# Nanobody substitutions against an Acidithiobacillaceae transcriptional regulator

Target, a transcriptional regulator from Acidithiobacillaceae, possibly a single domain: MNLISYLDEFGNSALAQALGVTPSLISQWKTGRRNISPESAIRIERATAGAVTRAELRPDIFGPLHHEPQDRGAA

Starting nanobody, numbered sequentially along the chain: QVQLQESGGGLVMTGGSLRLSCAVSGRTKGIFAYAWFRQAPGKEREFVSGMFVASGYTYSADSVKDRFTISRDKTKNTVYLQMNSLKPEDTAVYYCAATRIVGAEVLTDIEAYAYWGQGTQVTVSS

Predicted structure:
Amino acid sequence: MNLISYLDEFGNSALAQALGVTPSLISQWKTGRRNISPESAIRIERATAGAVTRAELRPDIFGPLHHEPQDRGAA
Amino acid sequence: QVQLQESGGGLVMTGGSLRLSCAVSGRTKGIFAYAWFRQAPGKEREFVSGMFVASGYTYSADSVKDRFTISRDKTKNTVYLQMNSLKPEDTAVYYCAATRIVGAEVLTDIEAYAYWGQGTQVTVSS
């Protein structure tokens, strides 16, 4: 499922706590004000037990037709 | 608050099958996972089988993984445990539990579960 739908169901605070980040960062990811790094995409996928996948969060990097490149500028 | 009510326990012969039900009511939005635990006489409560709500991914303890299957009917808001090929060692009180704590390792962590049913007795005879 996409990140917005996930957060509407399960809340920002629970995911923030699972990741050890602030709810503000979760909100910035939700609204698109901050890019989700490839590393954070992997951590979100793990924390949500696969409900929100790295391919959903970063299709440019992890999508079924892409293998390159990395986005190093995101938090 | 969430309320859980187990049913479907009883006496069954070795090799038999049972399906346990867990009726879930109350504020269920935001539940991350459901699980079944069991407690045999004189033993600690142990994880049996669990599922993540959003993904539908399930995981079962090695001792039951080829015999027990957890499932959920979202429309009835009911969680099931299908138990096949039952053995006397499966004799226990079975508990349904729910958690709002997020994390991949949460599924098997008994301390993560805040909501518990009263339990249903399963007895497997020779």

All structures and binding effects here come from computation, not measurement.

## Round 1: phenylalanine 32 to alanine, glycine 103 to threonine

The binder's Phe32, in CDR1, rests against target Thr48, while Gly103, in CDR3, shares a backbone hydrogen bond with target Ala47. Relative to the parent (the best design so far, here the starting one), predicted affinity is lowered. No reliable pose emerges. Losing the ring or crowding the backbone bond could each be responsible.

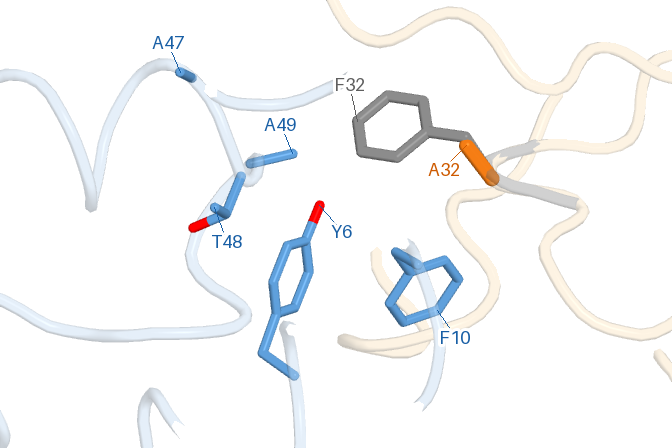
Phenylalanine 32 to alanine on the parent's pose, near target Phe10 and Thr48, with the old side chain gray, the new one orange and target residues blue. These views use one predicted model apiece and draw its polar contacts as dashes; some don't hold up in repeat predictions, and the text doesn't count them.

## Round 2: alanine 54 to tyrosine

Ala54, in CDR2, sits against target Phe10. The modelled interface with tyrosine is likely worse than the parent's. The variant has no dependable placement, perhaps because a space suited to a methyl group cannot take an aromatic ring.

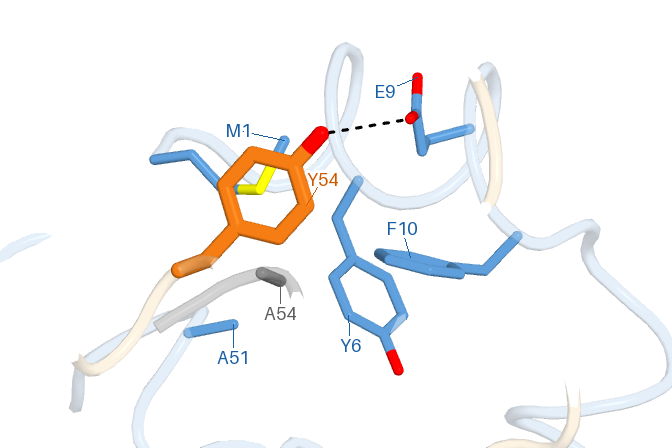
Alanine 54 to tyrosine beside target Tyr6, Glu9 and Phe10.

## Round 3: isoleucine 31 to leucine, arginine 100 to proline

Ile31, in CDR1, grazes target Phe10, and Arg100, in CDR3, grazes target Ala14. In the prediction, this mutant looks like a step backward. Its binding mode is uncertain. Proline restricts the backbone and leucine shifts a branch point, so either might disturb a loop.

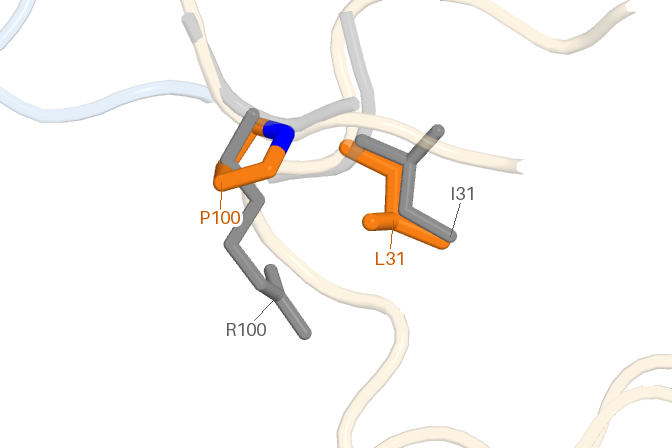
Isoleucine 31 to leucine and arginine 100 to proline, with no target residue close enough to draw.

## Round 4: isoleucine 31 to serine

Ile31, with its light touch on target Phe10, now changes alone. Serine is predicted to reduce affinity compared with the parent. No convincing pose results. So slight a contact hardly explains this, and isoleucine may instead help support CDR1.

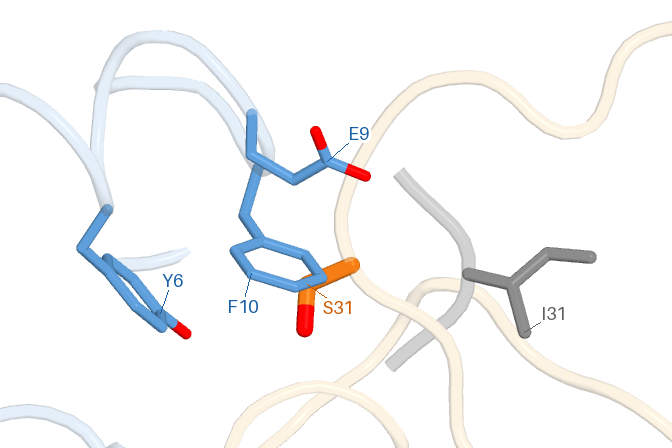
Isoleucine 31 to serine on the parent's pose, near target Tyr6, Glu9 and Phe10.

## Round 5: isoleucine 31 to lysine, alanine 54 to valine

Both parent residues meet target Phe10, Ile31 only faintly. With this pair, computed affinity falls, and the complex cannot be modelled with confidence. A charge near the ring or extra bulk at position 54 could be at fault. The parent stays.

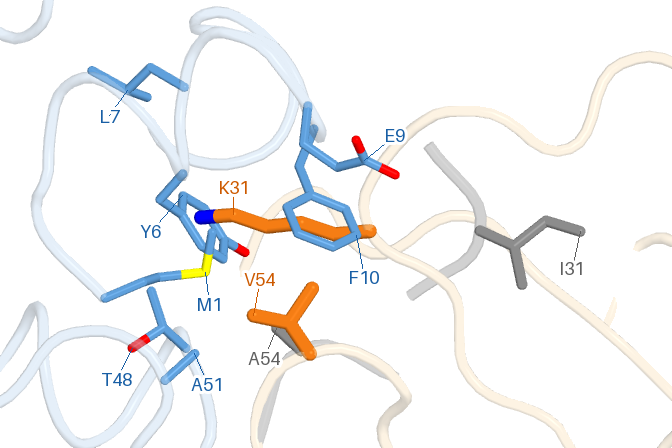
Isoleucine 31 to lysine and alanine 54 to valine on the parent's pose, around target Tyr6, Glu9 and Phe10.

## Round 6: valine 102 to alanine

Val102, in CDR3, lies against the target's helical Ala14 and Ala18. With alanine, the predicted interface is far better than the parent's. Ala102 brushes target Tyr6, Ala14, Ala18 and Ala47, and binder Ala104 gains a backbone hydrogen bond with target Arg46. Removing two methyl groups probably lets the loop settle close enough to make that bond. This variant becomes the parent.

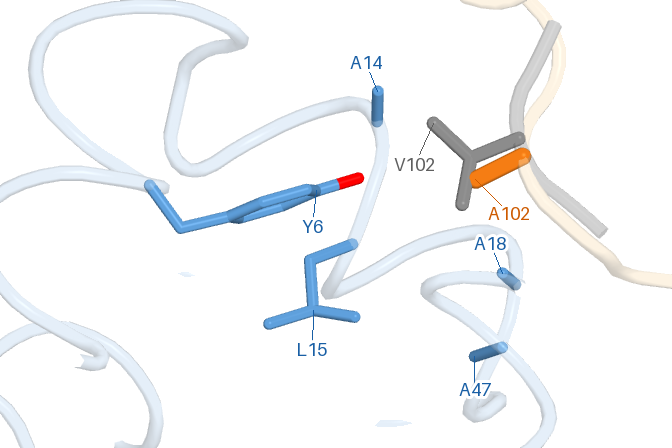
Valine 102 to alanine among target Tyr6, Ala14, Ala18 and Ala47.

## Round 7: lysine 29 to leucine, phenylalanine 32 to serine

Lys29, in CDR1, hydrogen-bonds to the backbone of target Asp8 and leans on Glu9; Phe32 covers target Thr48. As modelled, this mutant looks like a large step backward, with no trustworthy pose. Leucine offers neither a side-chain hydrogen bond nor a charge for the acidic patch, and serine lacks the ring's surface. Either loss may matter.

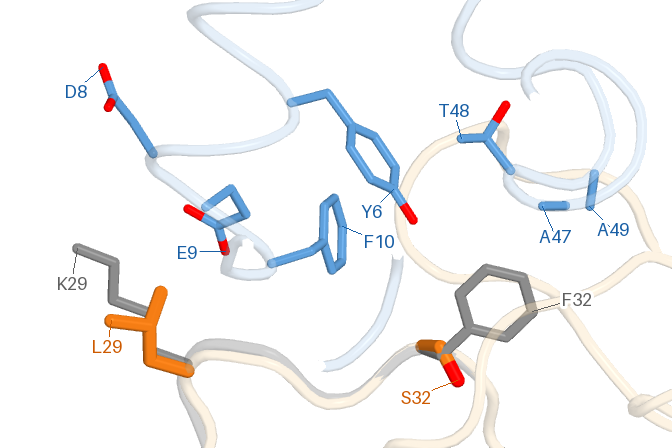
Lysine 29 to leucine and phenylalanine 32 to serine on the parent's pose, near target Asp8, Glu9 and Thr48.

## Round 8: phenylalanine 32 to alanine

This time Phe32, the partner of target Thr48, is the only residue changed. Alanine is predicted to reduce affinity sharply, and the binder finds no clear placement. Losing the ring is enough on its own, presumably because a methyl group leaves a gap over Thr48.

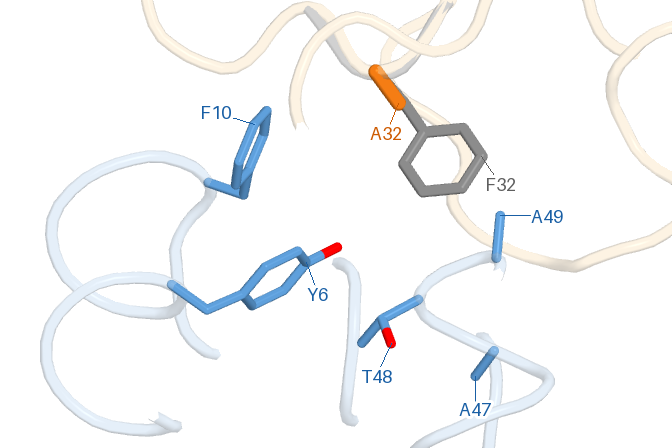
Phenylalanine 32 to alanine on the parent's pose, near target Phe10, Thr48 and Ala49.

## Round 9: phenylalanine 52 to tyrosine, alanine 102 to valine, glutamate 105 to aspartate, aspartate 109 to asparagine

Phe52, in CDR2, rests on target Ala49, and Ala102 brushes target Tyr6, Ala14, Ala18 and Ala47. Glu105 and Asp109, in CDR3, make no lasting contact. Together the substitutions lower expected affinity greatly.

Tyr52 keeps the Ala49 contact, and Asp105 and Asn109 stay clear of the target. Val102 presses on target Ala14, Ala18 and Ala47, while binder Ala104 loses both its bond to target Arg46 and its packing with Ala49. This mirrors round 6 and suggests that valine props the loop away.

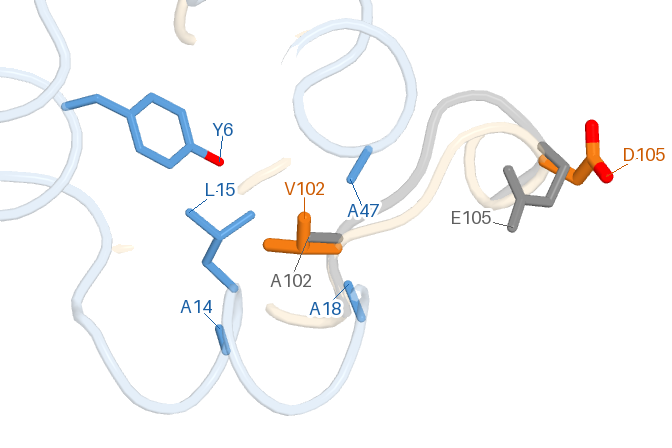
Alanine 102 to valine and glutamate 105 to aspartate, with target Ala14, Ala18 and Ala47.

## Round 10: lysine 29 to arginine

Lys29 bonds to the target's Asp8 backbone and lies along Glu9. The computed interface with arginine is likely about equal to the parent's. Arg29 makes the same contacts, so either long, positive hydrogen-bond donor seems to serve. The parent keeps lysine.

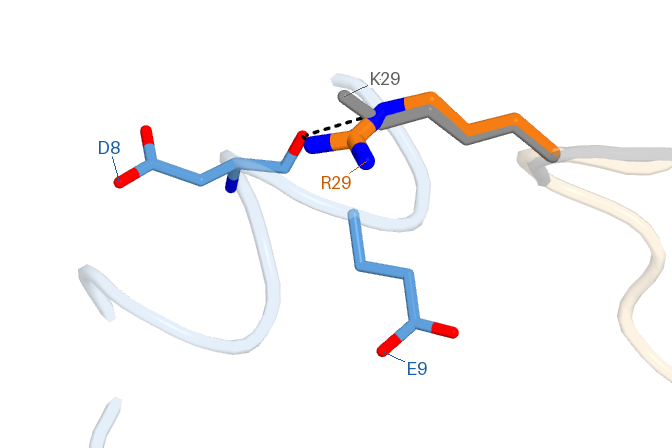
Lysine 29 to arginine beside target Asp8 and Glu9.

## Round 11: glycine 30 to tyrosine, phenylalanine 32 to arginine, arginine 100 to leucine, glycine 103 to serine

Gly30 and Gly103 form backbone hydrogen bonds with target Glu9 and Ala47, respectively. Phe32 covers target Thr48, and Arg100 grazes target Ala14. The prediction makes this mutant look like a major setback, with no credible pose. Losing Phe32 might suffice, though new side chains could also obstruct the glycines' close approach.

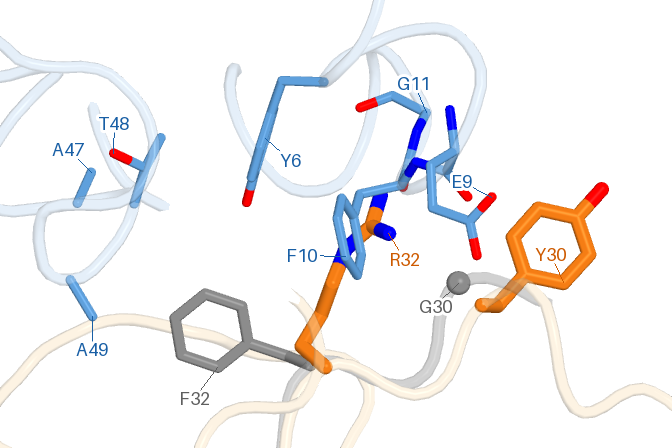
Glycine 30 to tyrosine and phenylalanine 32 to arginine on the parent's pose, near target Glu9, Phe10 and Thr48.

## Round 12: lysine 29 to arginine, alanine 102 to valine

Lys29 engages target Asp8 and Glu9, and Ala102 lightly meets target Tyr6, Ala14, Ala18 and Ala47. The pair is predicted to reduce affinity steeply. The pose becomes uncertain. Since arginine alone was neutral, valine's bulk is the likely cause.

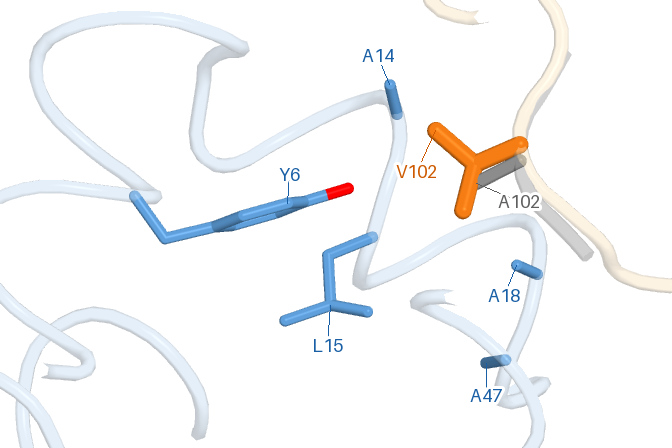
Alanine 102 to valine near target Ala14, Ala18 and Ala47.

## Round 13: serine 55 to tryptophan

Ser55, in CDR2, hydrogen-bonded to the target's Ala49 backbone in the starting design but only skims that residue in the parent. With tryptophan, modelled affinity drops a long way, and no reliable complex emerges. The indole may be too large to fit beside this target loop.

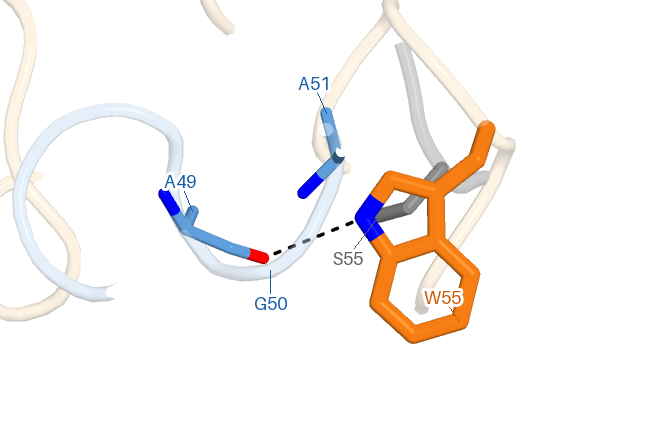
Serine 55 to tryptophan beside target Ala49, Gly50 and Ala51.

## Round 14: phenylalanine 52 to tyrosine, valine 53 to threonine

In CDR2, Phe52 rests on target Ala49 and Val53 on target Phe10. The predicted interface is likely better than the parent's. Tyr52 stays on Ala49, Thr53 only grazes Phe10, and binder Ala104 trades its packing with target Ala49 for packing with Arg46. Both substitutions add a hydroxyl with little change in shape and may subtly reseat the loops, but neither can be credited alone. Both carry forward.

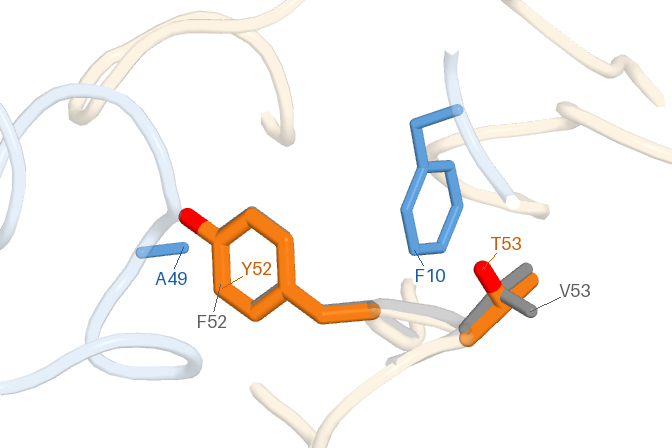
Phenylalanine 52 to tyrosine and valine 53 to threonine, with target Phe10 and Ala49.

## Round 15: tyrosine 57 to arginine, alanine 104 to glycine, glutamate 105 to aspartate, alanine 112 to lysine

Ala104 lies against target Arg46 and shares a backbone hydrogen bond with it. Tyr57 in CDR2, and Glu105 and Ala112 in CDR3, have no persistent target contact. In the model, this mutant looks like an improvement.

Arg57 just reaches target Ala49, Gly104 keeps the backbone bond without the packing, and Asp105 and Lys112 remain out of contact. These contacts do not explain the gain, though added positive charge or a more flexible CDR3 might contribute. All four substitutions enter the parent.

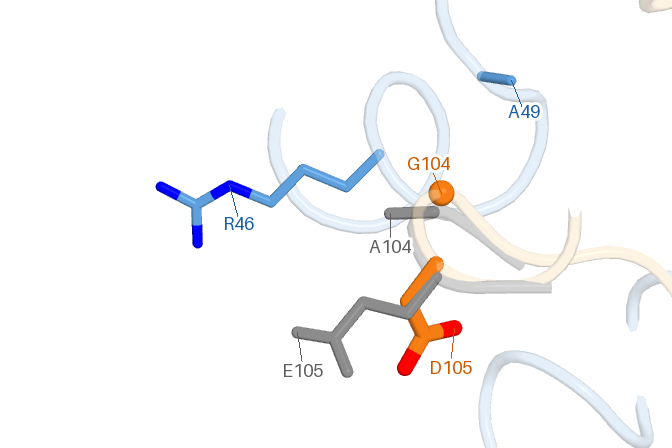
Alanine 104 to glycine and glutamate 105 to aspartate, near target Arg46 and Ala49.

## Round 16: tyrosine 52 to arginine

Tyr52 sits against target Ala49. Arginine is predicted to reduce affinity severely, leaving no well-defined pose. A flexible, charged side chain probably cannot cover this small nonpolar residue as phenylalanine and tyrosine do.

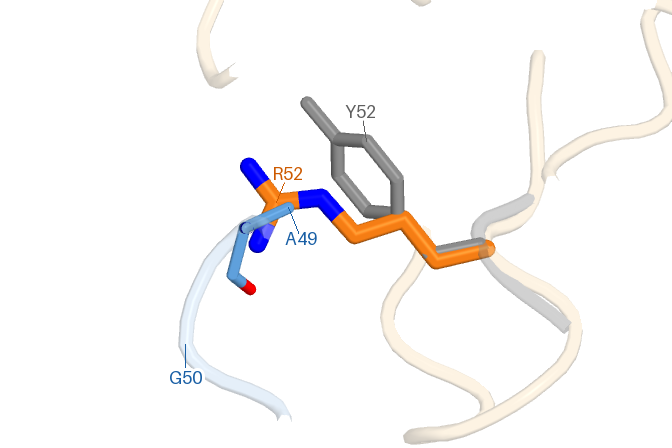
Tyrosine 52 to arginine on the parent's pose, beside target Ala49 and Gly50.

## Round 17: glycine 30 to lysine, phenylalanine 32 to tyrosine, glycine 103 to tryptophan, glycine 104 to phenylalanine

Gly30 now makes two hydrogen bonds to target Glu9 through its backbone, and Phe32 covers target Thr48. Gly103 and Gly104 bond to the backbones of target Ala47 and Arg46. With these substitutions, computed affinity is much lower and the placement is unresolved. Large side chains plausibly block the close backbone contacts, while the effect of Tyr32 cannot be separated.

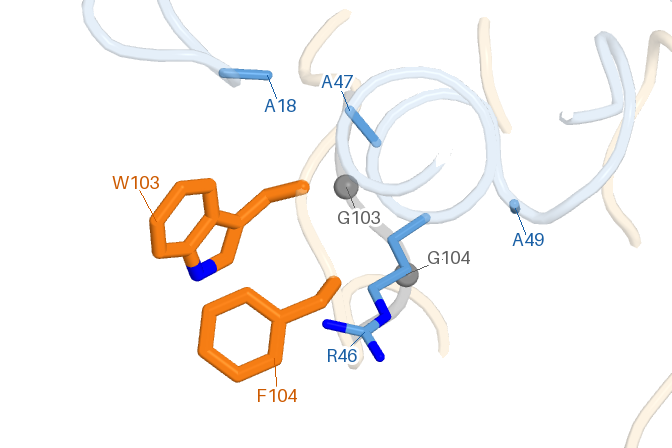
Glycine 103 to tryptophan and glycine 104 to phenylalanine on the parent's pose, near target Arg46 and Ala47.

## Round 18: phenylalanine 32 to valine

Phe32 again starts against target Thr48. The modelled interface with valine is far worse than the parent's. Val32 contacts target Phe10 instead of Thr48. Being hydrophobic is apparently not enough here, and the ring's reach seems to matter.

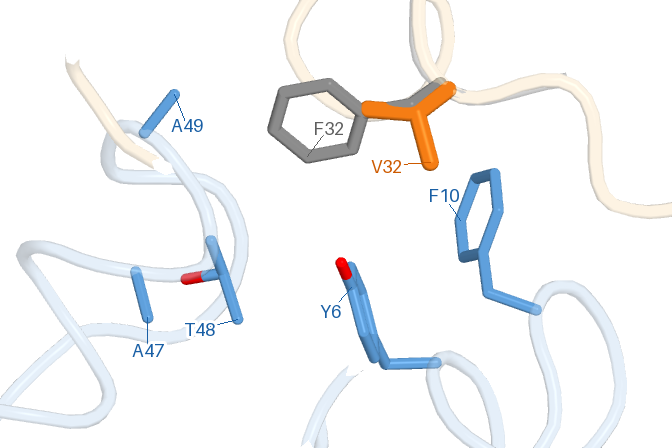
Phenylalanine 32 to valine near target Phe10 and Thr48.

## Round 19: tyrosine 52 to phenylalanine, valine 106 to tyrosine

Tyr52 rests on target Ala49, while Val106, in CDR3, makes no regular contact. Computationally, this mutant looks like a step backward. Phe52 retains the Ala49 contact and Tyr106 stays off the target, but binder Gly30 loses one hydrogen bond to target Glu9. A preference for Tyr52 would fit round 14, yet Tyr106 could equally be acting indirectly. The parent stands.

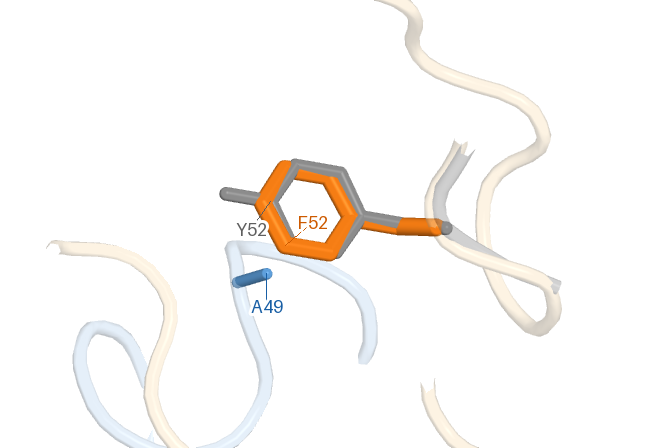
Tyrosine 52 to phenylalanine beside target Ala49.

## The final design

The best design is the round 15 variant, combining Tyr52, Thr53, Arg57, Ala102, Gly104, Asp105 and Lys112. Its interface is modelled with confidence and predicted to be far better than the starting one.

Final sequence: QVQLQESGGGLVMTGGSLRLSCAVSGRTKGIFAYAWFRQAPGKEREFVSGMYTASGRTYSADSVKDRFTISRDKTKNTVYLQMNSLKPEDTAVYYCAATRIAGGDVLTDIEKYAYWGQGTQVTVSS

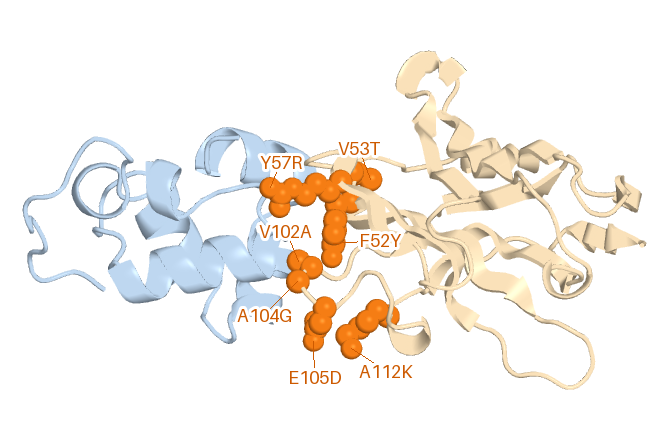
The whole final complex, target pale blue and binder pale orange, with side chains that differ from the start as orange spheres.

## What this target wants

The predictions favor small CDR3 residues that let the backbone approach the target's helices. Alanine at binder position 102 gives the one large gain traced to a single substitution, and Gly103 and Gly104 bond to the backbones of target Ala47 and Arg46. Alanine at 104 also supports that bond.

In CDR1, they favor lysine or arginine at 29 for target Asp8 and Glu9, Gly30 for backbone bonds to Glu9, Ile31 despite its faint contact, and Phe32 over target Thr48. In CDR2, they favor an aromatic ring at 52, possibly best as tyrosine, on target Ala49, and a small Ala54 against target Phe10.

The predictions argue against valine at 102, smaller side chains at 32, serine at 31, arginine at 52 and large rings at 54 or 55. Adding bulk at the interface glycines also looks unfavorable, though that evidence comes only from combined substitutions.